# Mutating a nanobody against a WYL domain-containing protein

The target is a WYL domain-containing protein from Myxococcota.

Target sequence: MHADHQVFLDAIAAKRKLSVRFFDRKKNKERVVTCAPLDFGPLRGELEPVDRYQLWDLEGKRKPLNIPLLPADVVTMTPLDDTFDPATIITWAFKPGAWRVPRDWAEFS

Starting nanobody, numbered sequentially like the target: QVQLVESGGGSVQAGGSLRLSCAASGSIDSINLFGWFRQAPGKEREGVAALDNFDEGTYYANSVKGRFTVSLDNAKNTVYLQMNSLKPEDTALYYCAASKGPFMWAFDQEFYDYWGQGTQVTVSA

Here is the predicted structure of the unmutated complex.
Amino acid sequence: MHADHQVFLDAIAAKRKLSVRFFDRKKNKERVVTCAPLDFGPLRGELEPVDRYQLWDLEGKRKPLNIPLLPADVVTMTPLDDTFDPATIITWAFKPGAWRVPRDWAEFS
Amino acid sequence: QVQLVESGGGSVQAGGSLRLSCAASGSIDSINLFGWFRQAPGKEREGVAALDNFDEGTYYANSVKGRFTVSLDNAKNTVYLQMNSLKPEDTALYYCAASKGPFMWAFDQEFYDYWGQGTQVTVSA
Repeated sequence: MHADHQVFLDAIAAKRKLSVRFFDRKKNKERVVTCAPLDFGPLRGELEPVDRYQLWDLEGKRKPLNIPLLPADVVTMTPLDDTFDPATIITWAFKPGAWRVPRDWAEFS
Repeated sequence: QVQLVESGGGSVQAGGSLRLSCAASGSIDSINLFGWFRQAPGKEREGVAALDNFDEGTYYANSVKGRFTVSLDNAKNTVYLQMNSLKPEDTALYYCAASKGPFMWAFDQEFYDYWGQGTQVTVSA
């Protein structure tokens, strides 16, 4: 797991935005994005499980908005003063209890 | 919304190959994840392959790893499933699916928002 792992977990609990600096392997460069932290863990059903940070791009300037990052590709995760509203993010077929990291996000827990 | 149309199914002898196509249209900018699922007669629908739309990472069920390859042609908004070394147990109705949700649920059909109608693959001994 990354050195800022606890920052990520605390941000989920507090619904705080993160500034995430990471290496984008597709674009072969570092990027900084304002994100909502969604979850941490392996792909469900993956043969050789590898943990990933699931981040949601809040700036909306590039697609897709979900950013799954290997810990090694994360440079820093820095909490911001702003919070996010999970209801504005979760537009997919959501089932309560699906998250690996527990949280109190009301109907989106 | 998003429409998914599969094609490329058919009948083939064991050991043969097929390439399935899934043409995506509509509001596809919202899609984070593409998946291929299959349902054999009398069985539950199961995940086969998935592709994340962020870095085109690919993931496979154990039963098809090394034989199947999923890929994306962004210019055509088309997802492919290349199926090699086919076996009779690969006989199934194959579905393309797409999710607006995060990648971590790639093999969990309940988290997919959009589904194609399916294309039949039949592999004879």

All structures here are modelled, and every binding effect is a prediction rather than a measurement.

## I31Y + M104W + F107L

The binder's M104, in CDR3, packs against target D39 and Q54, while I31 and F107 graze target P64 and R44. What is the predicted verdict on this variant?

Result: Unfavourable, with much weaker predicted binding. W104 reaches target A98, W99 and R100, but the binder loses hydrogen bonds to target T91 and N66. The bulky ring may displace its own loop.

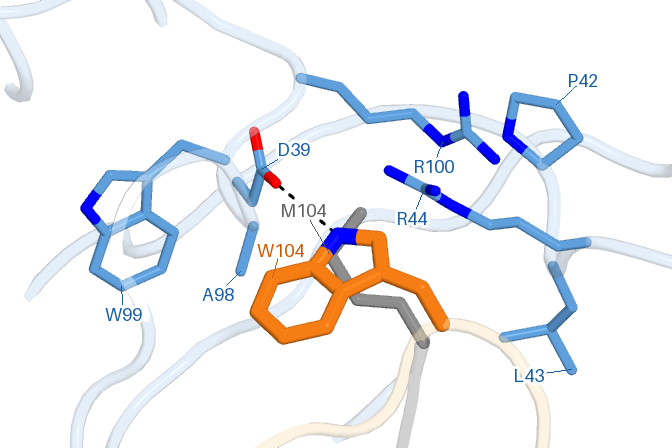
M104W near target D39, R44 and W99, with the old side chain gray, the new one orange and target residues blue. Throughout, dashed lines are the polar contacts of just the one model drawn; the text follows the consensus of the predictions, so the two can differ.

## D29S + P102R + F107Y

Binder D29 contacts target K63, P102 rests on target L38 and W92, and F107 brushes target R44. Is it correct to say that this variant outperforms the starting design in predicted binding?

Result: Incorrect; it underperforms badly, with no reliable pose. A charged arginine plausibly suits proline's hydrophobic site poorly.

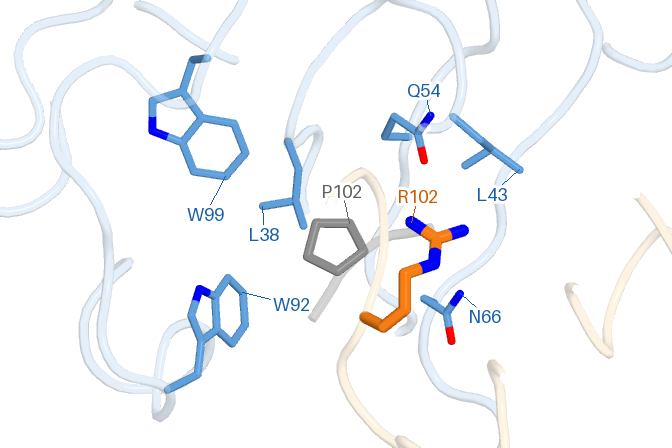
P102R near target L38 and W92.

## P102F + D108N

Binder P102 lies against target L38 and W92, and D108 hardly meets target R44. Would ordering this variant be expected to give me a better binder?

Result: No, a much worse one is predicted, without a dependable pose. Phenylalanine is hydrophobic, so proline's small size or rigidity may be what matters.

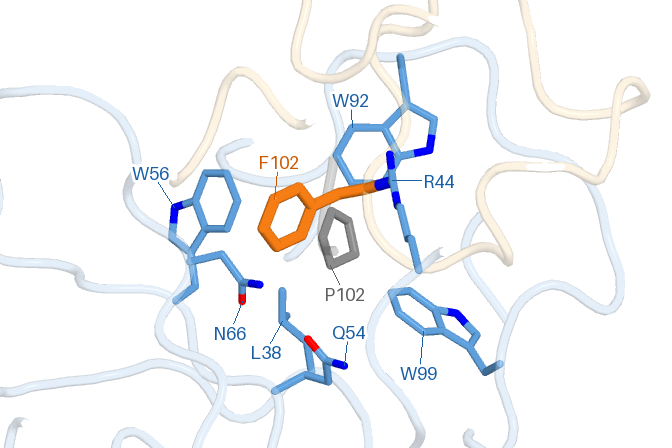
P102F near target L38, W92 and W99.

## K100D + G101F + E110M

In CDR3, K100 hydrogen-bonds to the backbone of target T91, G101 grazes target W92, and E110 forms a salt bridge with target K95. True or false: these mutations are predicted to favor binding.

Result: False; they are predicted to disfavor it strongly, and the placement becomes uncertain. Losing polar contacts or crowding the glycine's position could each be responsible.

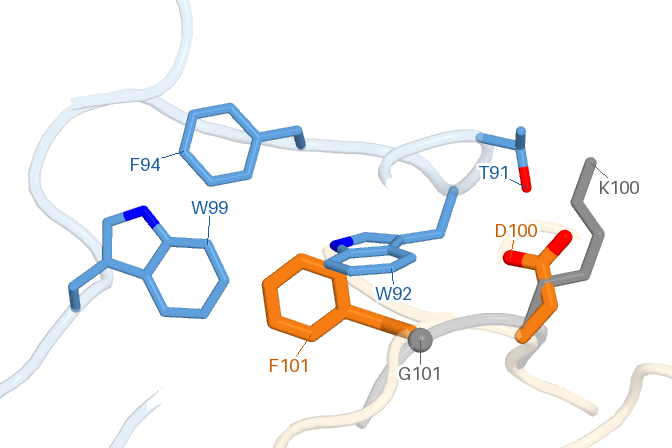
K100D and G101F, overlaid on the earlier design's pose, near target T91 and W92.

## F54D + D55N + G101P

In CDR2, F54 packs against target F22, I67 and P68. Binder D55 and G101 only skim target K26 and W92. Does this variant weaken predicted binding?

Result: Yes, greatly, and no convincing pose emerges. Aspartate is probably a poor partner for the hydrophobic patch, and proline may distort CDR3.

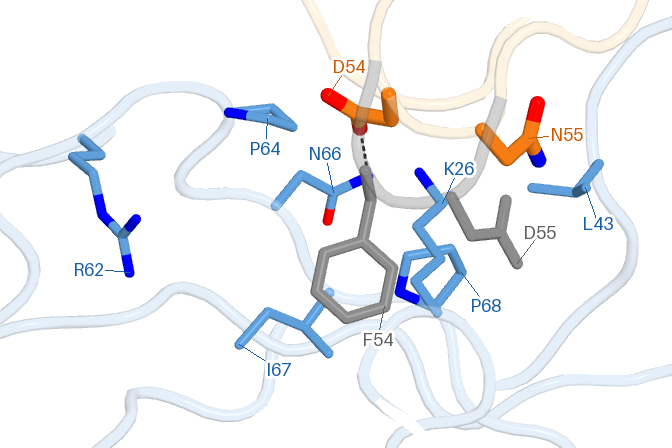
F54D and D55N near target K26, I67 and P68.

## F54Y + F103V + W105D

Binder F54 covers target F22, I67 and P68, F103 contacts target L43 and P68, and W105 meets target W92, A98 and W99. Does this variant confer improved recognition in the model?

Result: No; predicted recognition is about the same, so the starting design stays. Y54 adds hydrogen bonds to target D24 and R31, V103 still touches target L43, and D105 lies against target R44. Gains may offset losses, or the two CDR3 rings may be dispensable.

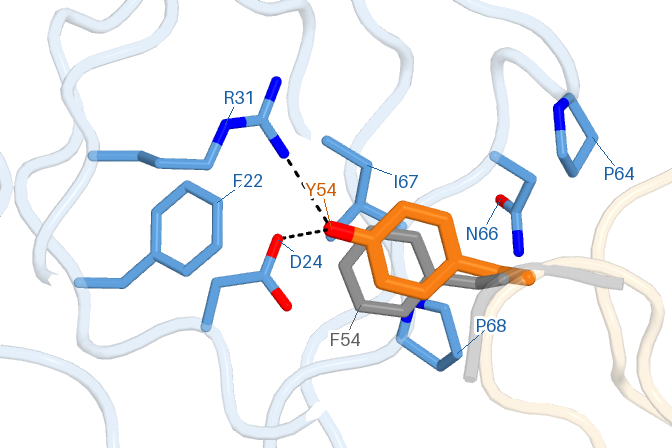
F54Y near target D24, R31 and I67.

## F54Y + D55F + A106L

Binder F54 sits on target F22, I67 and P68, whereas D55 and A106 scarcely reach target K26 and L43. What is the modelled verdict?

Result: Favourable: predicted binding improves, and this becomes the best design so far. Y54 again bonds to target D24 and R31, and F55 packs against target K26, I67 and P68. L106 lies along target L43 to E46, pairing backbones with R44. Filling two underused positions probably contributes.

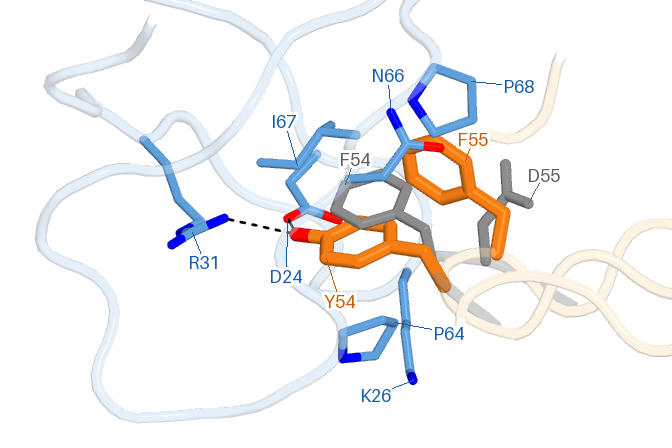
F54Y and D55F near target D24, R31, I67 and P68.

## N32S + F55N + K100R

Binder N32 hydrogen-bonds to the backbone of target N66, F55 covers target K26, I67 and P68, and K100 engages target T91 and W92. Is it correct that this variant is predicted to outperform the best design so far?

Result: Incorrect; predicted performance is on par, and the mutations are not kept. R100 preserves the lysine's contacts, while S32 and N55 make only glancing ones. The contacts do not explain why this costs so little.

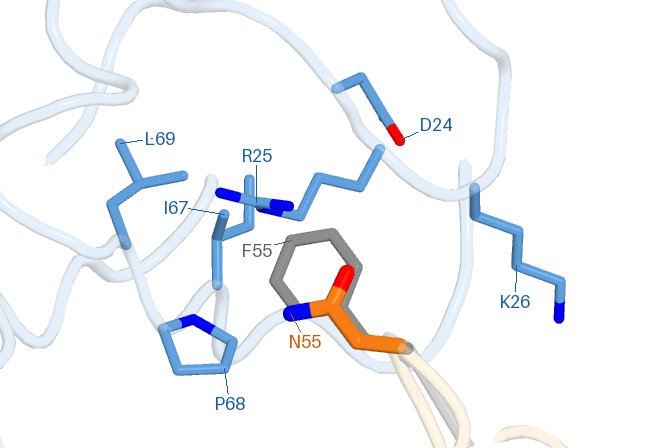
F55N near target K26, I67 and P68.

## Y54I + F103N + F107I

Binder Y54 bonds to target D24 and R31, F103 packs against target L43 and P68, and F107 touches target G45. Should I expect a better binder from ordering this variant?

Result: No, a far worse one is predicted, with no settled pose. Isoleucine cannot make tyrosine's side-chain hydrogen bonds, but the starting phenylalanine cannot either, so lost ring packing is a likelier contributor.

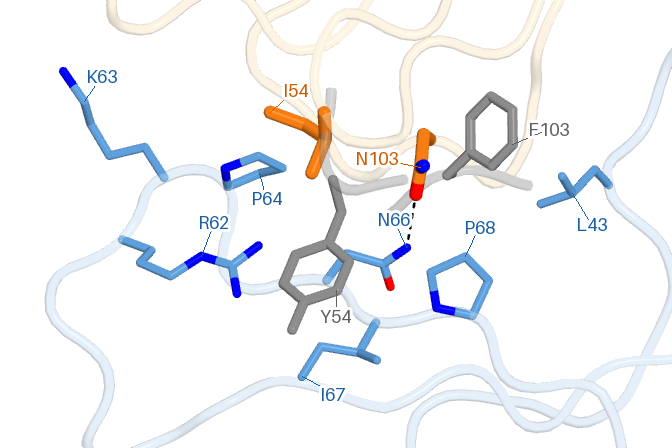
Y54I and F103N near target L43, I67 and P68.

## Y54N + P102Y + W105Y

Binder Y54 spans target D24, R31, P64 and I67. P102 contacts target L38 and W92, and W105 meets target R44 and A98. True or false: the model favors this variant for binding.

Result: False; predicted binding is far weaker. N54 no longer reaches target D24 or R31, and Y105 keeps the old contacts. Y102 touches more of the target, yet binder K100 loses its bond to target T91, perhaps through crowding.

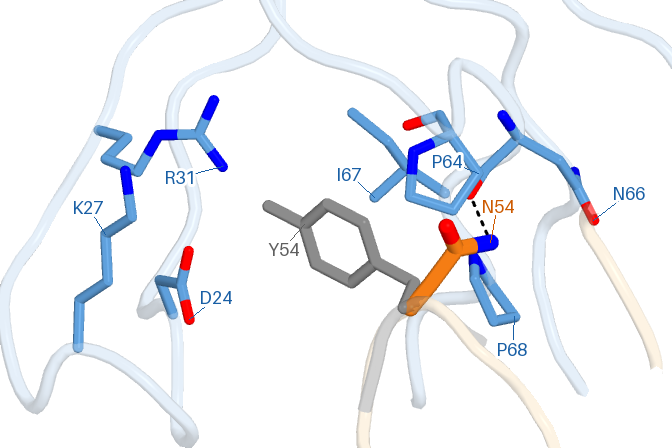
Y54N near target D24, R31 and P64.

## F55V + M104R + L106Y

Binder F55 contacts target K26, I67 and P68. M104 and L106 both pair backbones with target R44, and M104 also packs against target D39, Q54 and W99. Do these mutations weaken modelled binding?

Result: Yes, severely, leaving no trustworthy pose. Larger side chains at 104 and 106 may disrupt the backbone pairing.

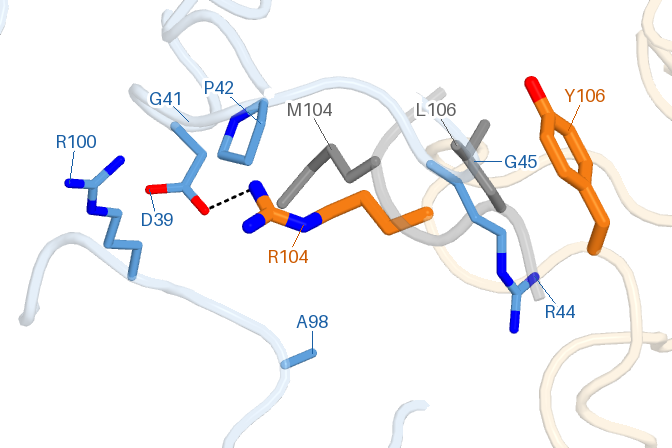
M104R and L106Y near target D39, R44 and G45.

## F55I + G101T + L106I

Binder F55 rests on target K26, I67 and P68, G101 skims target W92, and L106 follows target L43 to E46. Is this variant predicted to improve recognition?

Result: No, predicted recognition worsens sharply, and the pose is unresolved. All three new side chains branch next to the backbone, which may strain the loops, particularly in place of glycine.

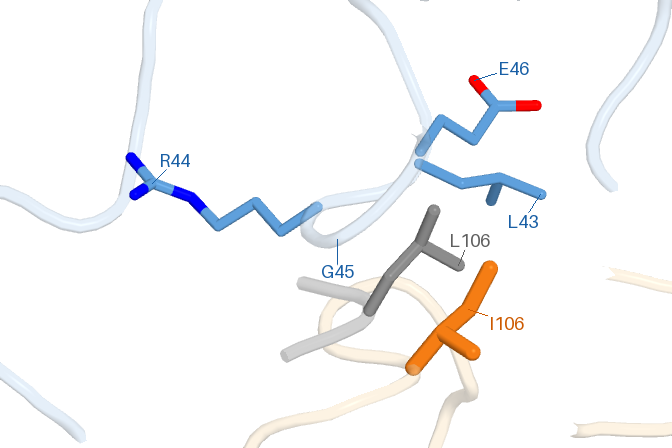
L106I near target L43, R44, G45 and E46.

## L33W + W105D

In CDR1, L33 has no lasting target contact, while W105 in CDR3 packs against target R44 and A98. What verdict does the model give?

Result: Favourable: predicted binding improves, and both mutations carry forward. D105 sits against target R44, whose charge should suit it, although no salt bridge appears. W33 makes no lasting contact either, but its neighbor N32 gains a bond to the backbone of target L65, suggesting an indirect effect.

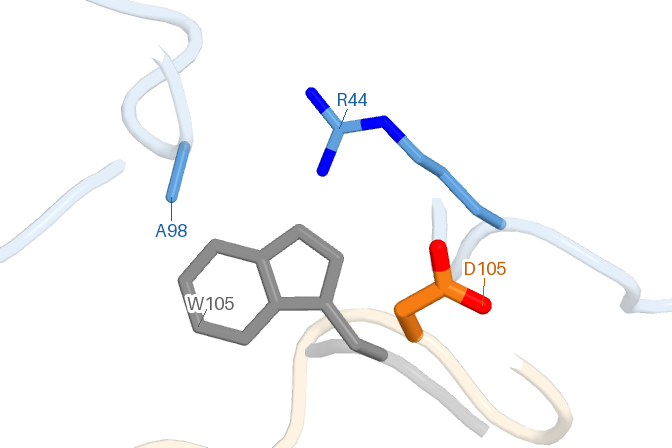
W105D near target R44 and A98.

## F103V + M104L + E110S

Binder F103 packs against target L43 and P68, M104 against target D39, Q54, A98 and W99, and E110 against target K95. Is it correct that this variant beats the best design so far in predicted binding?

Result: Correct; it is predicted to outperform that design and replaces it. L104 retains most of methionine's contacts, and S110 hydrogen-bonds to target K95. V103 makes little contact, but binder W33 now reaches target L43, possibly using room the phenylalanine vacates.

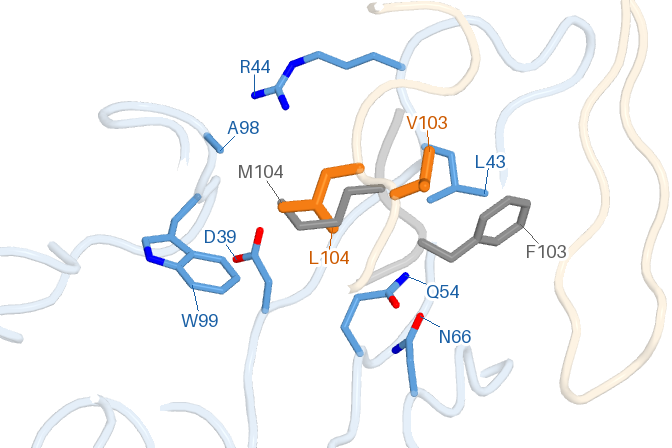
M104L and F103V near target L43, Q54 and W99.

## I31V + F55K + D105W

Binder I31 grazes target P64, F55 covers target I67, P68 and L69, and D105 adjoins target R44. Would ordering this variant give me a better predicted binder?

Result: No, a much worse predicted binder. K55 brings positive charge close to target R52, and repulsion would explain why neutral asparagine is tolerated here earlier. W105 contacts target R44 and K95, while CDR1 loses bonds to target L65 and N66.

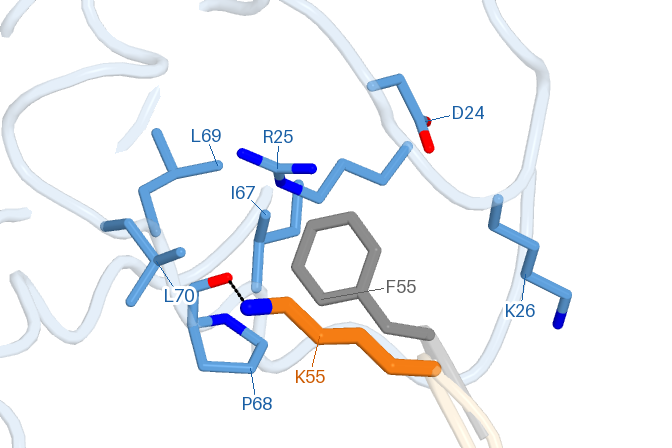
F55K near target I67, P68 and L69.

## N32K + Y54N + G101R

Binder N32 bonds to the backbone of target L65 and N66, Y54 bonds to target D24 and R31, and G101 brushes target W56, N66 and W92. True or false: this variant is expected to favor binding.

Result: False; it is expected to disfavor binding heavily, and no pose is credible. Long, charged side chains may not fit at 32 and 101, and the ring at 54 is lost too.

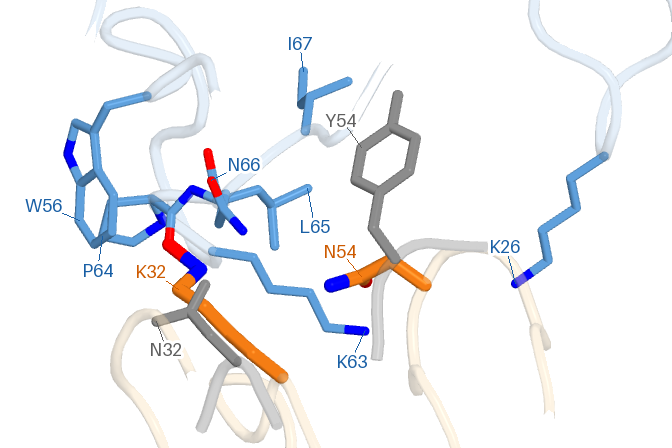
Y54N and N32K near target P64, L65, N66 and I67.

## N32R + L104T

Binder N32 nestles against target W56, P64 and N66, and L104 packs against target Q54, A98 and W99. Does this pair weaken predicted binding?

Result: Yes, by a large margin. R32 bonds to target N66 but loses target W56 and L65. T104 keeps the backbone pairing with target R44 but none of leucine's packing, probably because it is too short and polar.

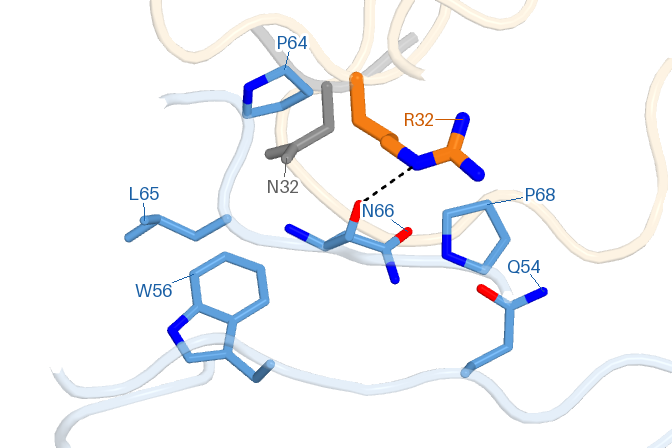
N32R near target W56, P64 and N66.

## What the predictions favor

The best design overall carries L33W + F54Y + D55F + F103V + M104L + W105D + A106L + E110S. It is predicted to bind far better than the start, with a confidently modelled interface.

Final sequence: QVQLVESGGGSVQAGGSLRLSCAASGSIDSINWFGWFRQAPGKEREGVAALDNYFEGTYYANSVKGRFTVSLDNAKNTVYLQMNSLKPEDTALYYCAASKGPVLDLFDQSFYDYWGQGTQVTVSA

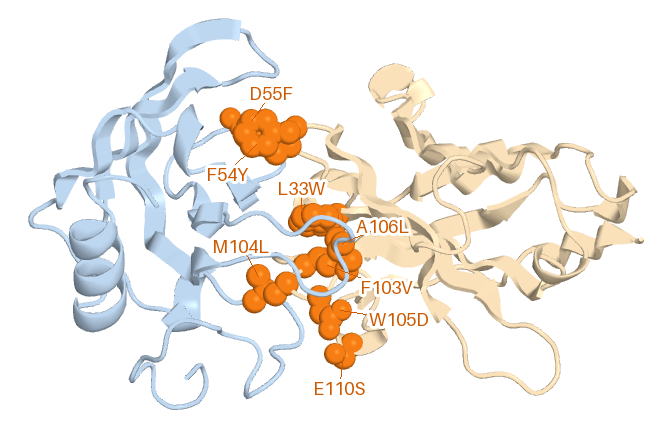
The final complex, with the target pale blue, the binder pale orange and side chains that differ from the start as orange spheres.

Every variant combines mutations, so preferences at single positions are inferences. In CDR2, the predictions favor an aromatic ring at 54, with tyrosine bonding to target D24 and R31. Phenylalanine at 55 covers target I67 to L69, though asparagine appears tolerable. In CDR1, they favor a compact polar residue at 32 beside target N66, and tryptophan at 33 paired with valine at 103.

In CDR3, they favor leucines at 104 and 106, whose backbones pair with target R44, with aspartate between them. Near target W92, they favor lysine or arginine at 100, glycine at 101 and proline at 102. Serine suffices at 110, facing target K95.

The predictions argue against replacing G101 or P102, removing the ring at 54, placing long positive side chains at 32 or 55, and making 104 bulky or polar. Extra contacts from a larger side chain can coincide with lost hydrogen bonds nearby and weaker predicted binding.